The starting design was a 65-residue minibinder, two helices joined by a loop, set against a putative bacterial transcriptional regulator. All structures and outcomes described here are computational predictions, not experimental measurements.

Target sequence: MKSFGDRLREARKAAGLTQEQLGFSLGVTKSSISAWENDRETPSFRLLPMLRVVLKRSLDDLVCGHVPSARLQEASPDYALQARDPHEQALLTRYRNMPARRREAVLELLKPDKG

Starting binder: MSEEEIEERIERRLERYMFVYLEMYIESMLRKYGEEPTEEELEEFIERMYKELPIIREELREEEQ

Backbone model:
Amino acid sequence: MKSFGDRLREARKAAGLTQEQLGFSLGVTKSSISAWENDRETPSFRLLPMLRVVLKRSLDDLVCGHVPSARLQEASPDYALQARDPHEQALLTRYRNMPARRREAVLELLKPDKG
Amino acid sequence: MSEEEIEERIERRLERYMFVYLEMYIESMLRKYGEEPTEEELEEFIERMYKELPIIREELREEEQ
Repeated sequence: MKSFGDRLREARKAAGLTQEQLGFSLGVTKSSISAWENDRETPSFRLLPMLRVVLKRSLDDLVCGHVPSARLQEASPDYALQARDPHEQALLTRYRNMPARRREAVLELLKPDKG
Repeated sequence: MSEEEIEERIERRLERYMFVYLEMYIESMLRKYGEEPTEEELEEFIERMYKELPIIREELREEEQ
């Protein structure tokens, strides 16, 4: 099971780029690339479009790899009645499948403000 | 493929990406500090993700076409 960092490193090498060259293409440091590839940080969403272009990989491949869709398809909208938009609803639903300690923290953060 | 079918697929992909990023964030915090993120840290990360969602939605829309 490959991590995001492992997939990023493989895609970078397949594109024939060093960490420094990839960082230059994205406007970030070599240090940032190293942190991503070692799973110590994640790239912000805003960088994903350029990653797709530079590495010539689909976003599904970069972000998700070969994660089985069946488990992720269990995200049901029934669970996120109070979320303000569909993505908040989906996030709440998927988080239910995480360990309980993580699930509780995220659900607490996603609750609407009480008056 | 109809616009509705494309939008539904984009929504499923966005949902999957948000979930993966949340898991990656939690894993990175465990790796760095040996502890899961606090509720405040989770909230800040989730808010950042939601602010950037339009960027990914547009990119996914382009991939679908």

On the binder's first helix, Y17 lay against target L59, D60, V63 and C64, while Y21 rested on target P43, F45, L48 and V63. Both tyrosines also made hydrogen bonds. On the second helix, M49, L53 and I56 gathered around target F45, and E52, E59 and E63 formed salt bridges with target R46 or R52. Each trial mutated the best binder so far, called the template.

Trial 1 made E43Q+M49L+E52D+I56L, all on the second helix. E43 had no lasting contact, while the other three touched target F45, with E52 also bridging to R46 and I56 reaching L48. The variant ranked higher and became the template. The binder settled differently, with L49, D52 and L56 all against F45, although position 52 lost its hydrogen bond and salt bridge. A better fit around that ring is plausible, but no single mutation can be credited.

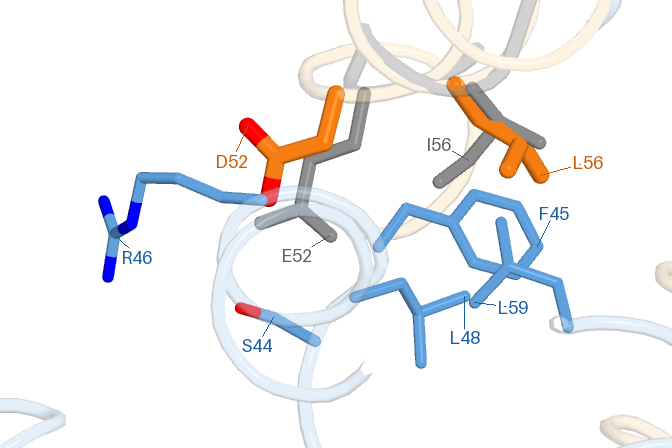
E52D and I56L near target F45, R46 and L48, with the old binder laid onto the new pose, old side chains in gray, new ones in orange and target residues in blue. Only one of the repeated predictions is pictured each time, with dashes for its possible hydrogen bonds; only those that persist from model to model count as bonds in the text.

Trial 2 tested E39Y+Y50Q+L56D. In the template, E39 was free of the target, Y50 leaned on target L109 and K111, and L56 covered target F45. The predicted loss was large, and the binder could no longer be placed reliably. A likely cause was the aspartate at 56, since burying a charge against an aromatic ring is costly, though losing Y50 may have contributed.

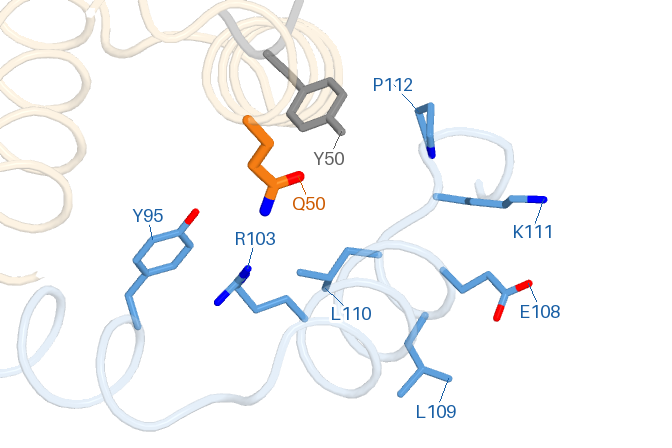
Y50Q near target L109, L110 and K111.

Trial 3 combined E23G+E36K+E39V+L49M. E23 sat near the like-charged target D85, loop residue E36 paired with target R94, E39 made no regular contact, and L49 touched target F45. This set was expected to hurt. M49 still met F45, but K36 only grazed target H87, and binder R31 lost its hydrogen bond to the target D39 backbone. The broken salt bridge and a helix-weakening glycine may have outweighed any relief from repulsion.

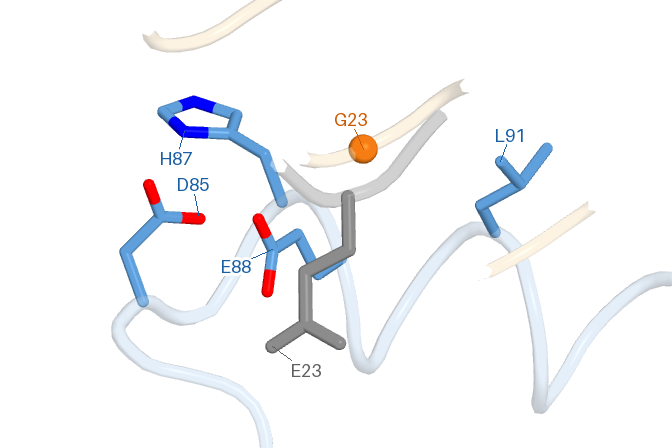
E23G near target D85, H87 and E88.

Trial 4 made the single mutation I55Y, where the isoleucine lay against target R46 and P49. It ranked lower. The tyrosine kept R46 but lost P49 as the binder moved, suggesting that a compact branched side chain suited this spot better than a long aromatic one.

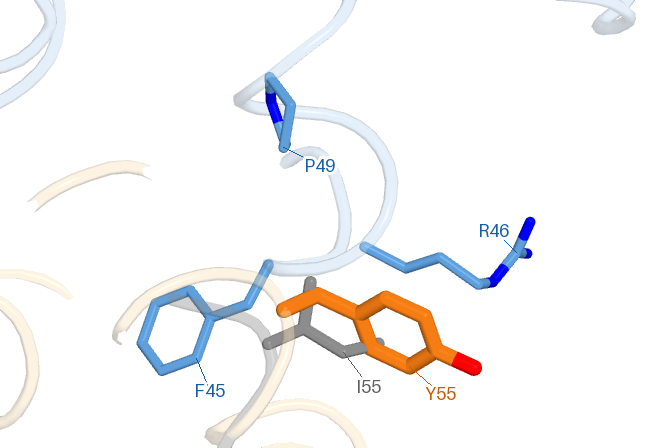
I55Y beside target F45, R46 and P49.

Trial 5 introduced S28R on the first helix, where serine only brushed the target loop at D39 and R40. The result was a predicted gain, and R28 was carried forward. The arginine lay along target R40 and E41. Its length probably let it cover surface beyond serine's reach, and the nearby acidic residues may have suited its charge, although no salt bridge appeared.

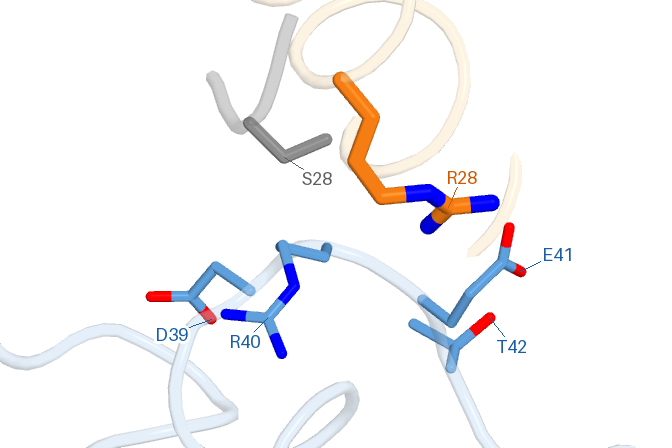
S28R beside target D39, R40, E41 and T42.

Trial 6 tried R28T+L42I+L53K+I55V. R28 contacted target R40 and E41, L42 had no regular partner, L53 touched target F45, and I55 met target R46 and P49. The variant ranked far lower. T28 kept only R40, V55 scarcely reached its neighbours, and K53 left F45 for target D113. I42 found target R102, but thinner packing at several sites probably counted for more.

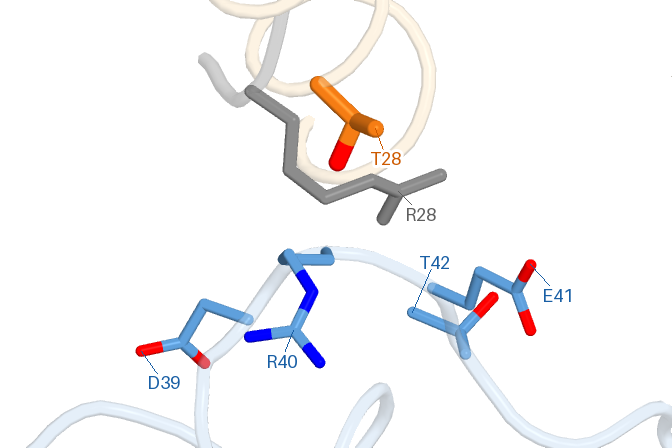
R28T beside target D39, R40, E41 and T42.

Trial 7 made E11D+Y21V+L56D. E11 was not engaged, Y21 spanned target T42, P43, F45 and V63 with a hydrogen bond to the P43 backbone, and L56 contacted target F45 and L48. A large predicted loss followed, with no trustworthy model of the complex. Valine lacks tyrosine's reach and hydroxyl, and aspartate again brought charge to a hydrophobic patch, so either could have been responsible.

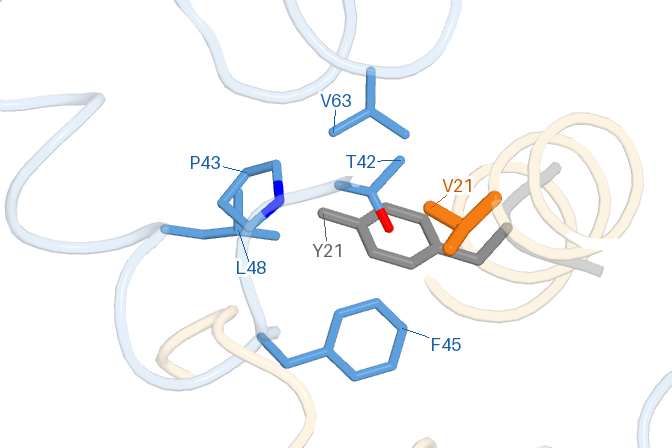
Y21V near target T42, P43, F45 and V63, with the variant laid onto the template's pose.

Trial 8 tested L49V+D52Y+E63T. L49 and D52 flanked target F45, and D52 now formed a salt bridge with target R46. E63 paired with target R52 and hydrogen-bonded to the L59 backbone. These mutations were expected to hurt badly, and the binder's position became uncertain. Removing acidic partners of the target's arginines while reshaping the contact with F45 may have been too much together.

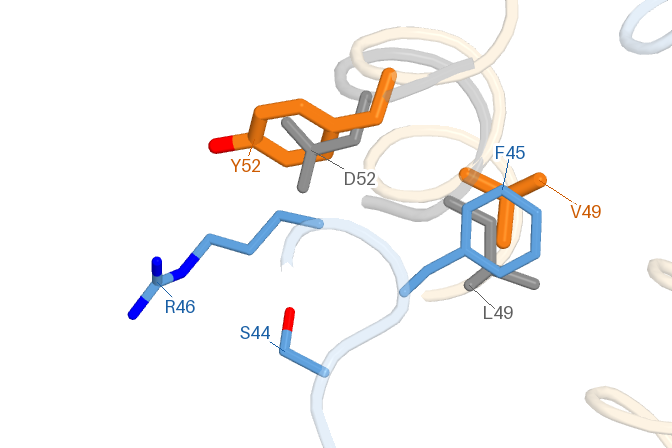
D52Y and L49V near target S44, F45 and R46.

Trial 9 combined R9G+E15Q+Y21A+L42Y. R9 and L42 had no lasting contacts, E15 touched target L110, and Y21 filled the space between target P43, F45 and V63. The design ranked far lower and yielded no dependable placement. Loss of the Y21 ring, shared with trial 7, was the leading suspect, although glycine could also have loosened the first helix.

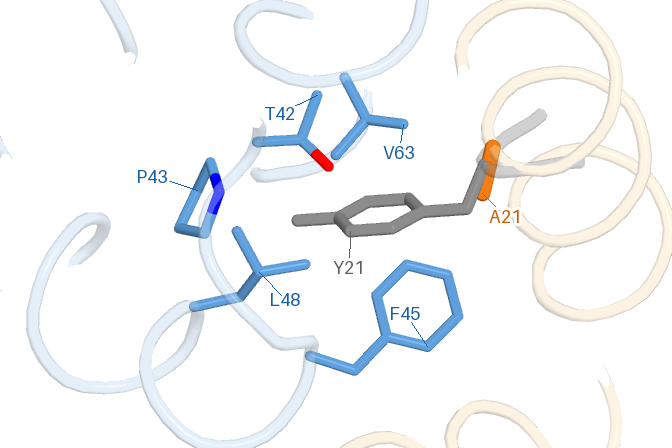
Y21A near target T42, P43, F45 and V63.

Trial 10 made E15A alone, removing the glutamate that rested on target L110. The ranking was essentially unchanged, and the template stayed. Alanine made no regular contact, but binder M18 took up L110 and binder R16 paired with target E88. The glutamate's contact was apparently replaceable.

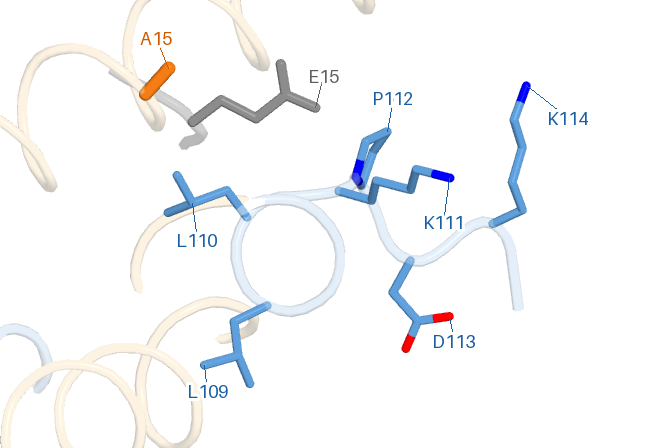
E15A near target L109, L110 and K111.

Trial 11 tried R12E+Y17K+L42I. Of the old residues, only Y17 was steadily engaged, lying across target L59, D60, V63 and C64 and hydrogen-bonding to L59 and D60. The outcome was a large predicted loss, without a credible bound arrangement. Lysine might seem a good partner for D60, but it probably could not replace a flat ring on the hydrophobic residues around it.

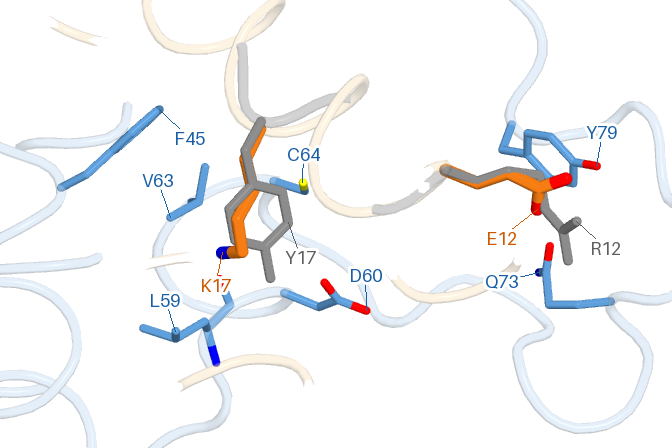
Y17K and R12E with target L59, D60, V63 and C64 in view, the variant laid onto the template's pose.

Trial 12 made E5T+R9Y+L42P, at positions that had no consistent contact with the target. It ranked far lower. P42 touched target L109, while farther along the second helix L60 and E63 lost their hold on target L59, and E63 its packing against R52. Proline lacks the backbone NH that a helix needs, so it may have distorted this one and disturbed distant contacts.

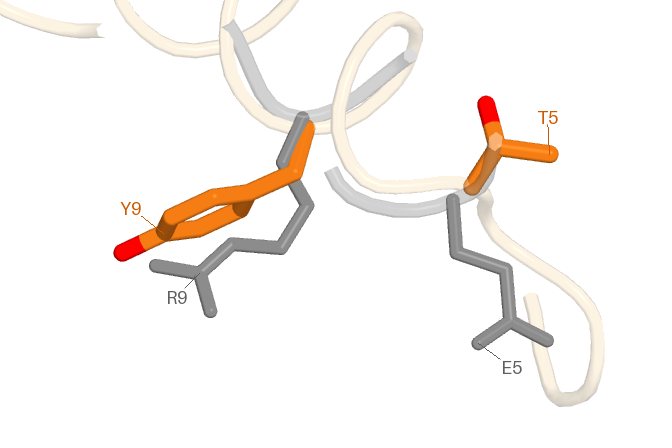
R9Y and E5T, with the old binder laid onto the new pose and no target residue close enough to draw.

Trial 13 tested E39P, where the glutamate just skimmed target P99 and R102. No appreciable change was predicted, and the template was retained. P39 rested against R102. Position 39 lies near the start of the second helix, where proline is usually tolerated better than it is deeper in.

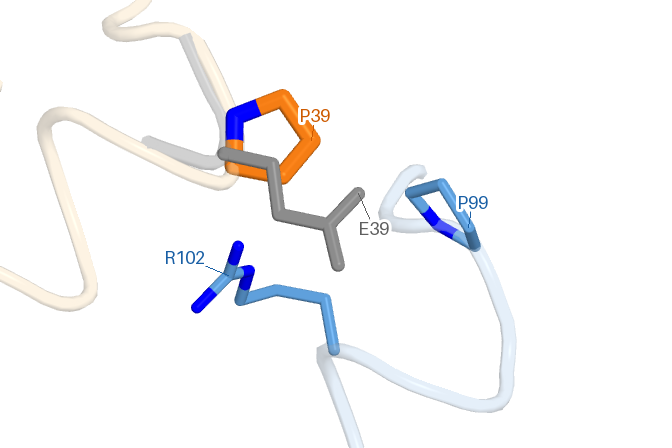
E39P near target P99 and R102.

Trial 14 introduced E27L on the first helix, replacing a glutamate that touched and hydrogen-bonded to target H87. The variant ranked about level and was not adopted. Leucine met target E88 and L92 instead, while binder R31 lost its bond to the D39 backbone. New hydrophobic contact may simply have offset the lost polar ones.

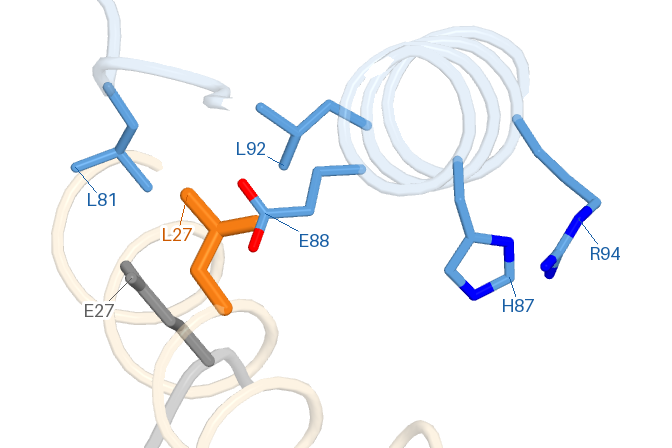
E27L near target H87, E88 and L92.

Trial 15 combined E11D+V20I+L53Y+E59D. E11 was unengaged, V20 touched target V63, L53 touched target F45, and E59 lay against target P49, R52 and L59, forming a salt bridge with R52. The set was expected to hurt greatly, and no reliable complex emerged. Larger side chains at 20 and 53 may have crowded the hydrophobic centre, but their effects cannot be separated from the shortening at 59.

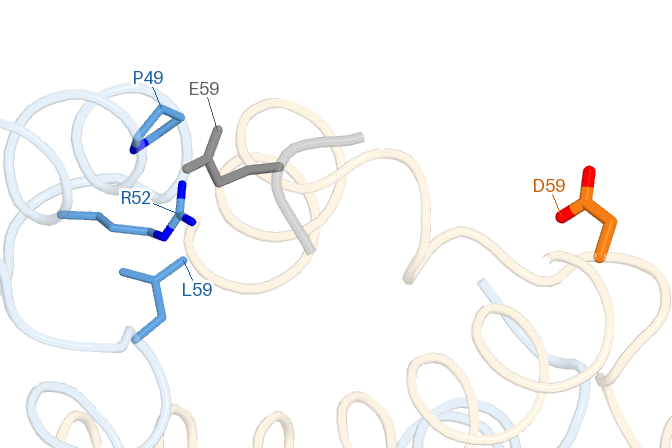
E59D near target P49, R52 and L59, with the variant laid onto the template's pose.

Trial 16 made E15A+E39P+E59G. E15 had rested on target L110, E39 had grazed target P99 and R102, and E59 had held its salt bridge to target R52. This was a predicted gain, and all three mutations entered the template. A15 and P39 made no lasting contact, G59 only brushed P49 and R52, and binder Y17 now reached target F45. Since E15A and E39P had each been neutral, E59G probably mattered, alone or in combination with them. Removing that side chain may have let the binder settle more closely, though the contacts do not establish this.

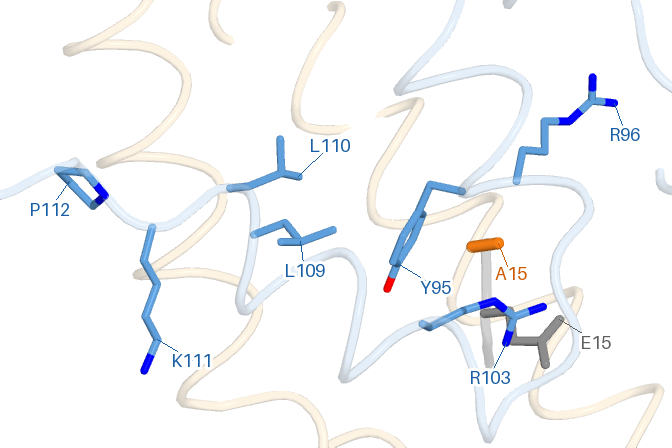
E15A near target L109, L110 and K111.

Trial 17 tested A15R, where the alanine had no steady partner. The prediction hardly moved, so alanine stayed. Arginine made only glancing contact with target L110 and P112. With glutamate, alanine and arginine all behaving similarly, position 15 appeared to contribute little.

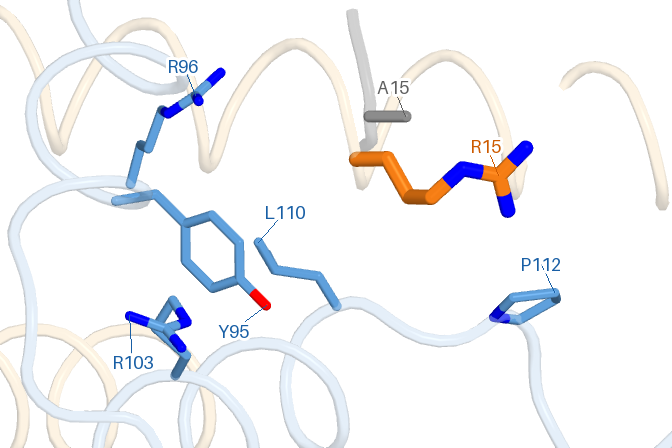
A15R near target L110 and P112.

Trial 18 tried F19W+L53D+L56I. F19 lightly touched target D78 and A80, L53 lay on target F45, and L56 contacted both F45 and L48. The variant ranked far lower, and its placement could not be trusted. Isoleucine at 56 had been accommodated in the starting design, so the charge at 53 was a likelier cause, with the bulkier tryptophan another possibility.

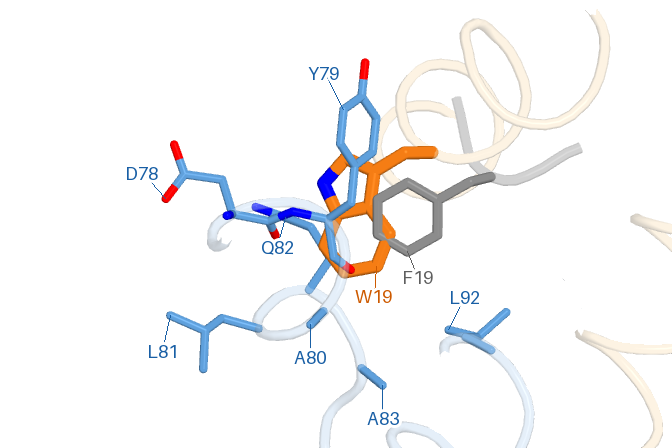
F19W near target D78, Y79 and A80, with the variant laid onto the template's pose.

The best design overall was the template from trial 16, carrying E15A+S28R+E39P+E43Q+M49L+E52D+I56L+E59G. It ranked far higher than the start, and its interface was predicted with confidence.

Final binder: MSEEEIEERIERRLARYMFVYLEMYIERMLRKYGEEPTPEELQEFIERLYKDLPILREGLREEEQ

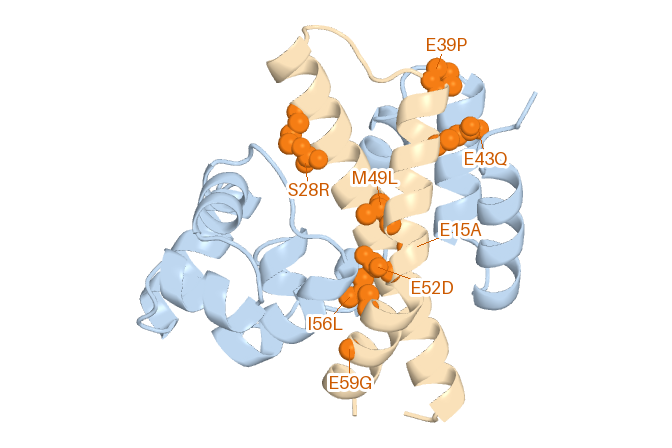
The whole final complex, with the target in pale blue, the binder in pale orange and the side chains that differ from the start as orange spheres.

The predictions favored a binder that covered the target's hydrophobic surface at F45, L48, L59 and V63. Binder Y17 and Y21 supplied broad rings together with hydrogen bonds to target D60 and the P43 backbone. Leucines at 49, 53 and 56 surrounded F45, with M18 alongside, while V20 met V63 and L60 met L59. Around this centre, the models preferred a long arginine at 28 against target R40 and E41, and isoleucine over tyrosine at 55. The best design also kept R13 and R16 opposite target D60, and D52 and E63 beside target R46 and R52. Positions 15, 27 and 39 tolerated change, and the salt bridge from 59 was dispensable.

The predictions argued against replacing either central tyrosine with a small or charged residue, putting charge at 53 or 56, or placing proline within the second helix at 42. Each of these came with other mutations, so the warnings are inferences. They point toward preserving the helices and their close, uncharged fit around target F45, then adding reach at the edge.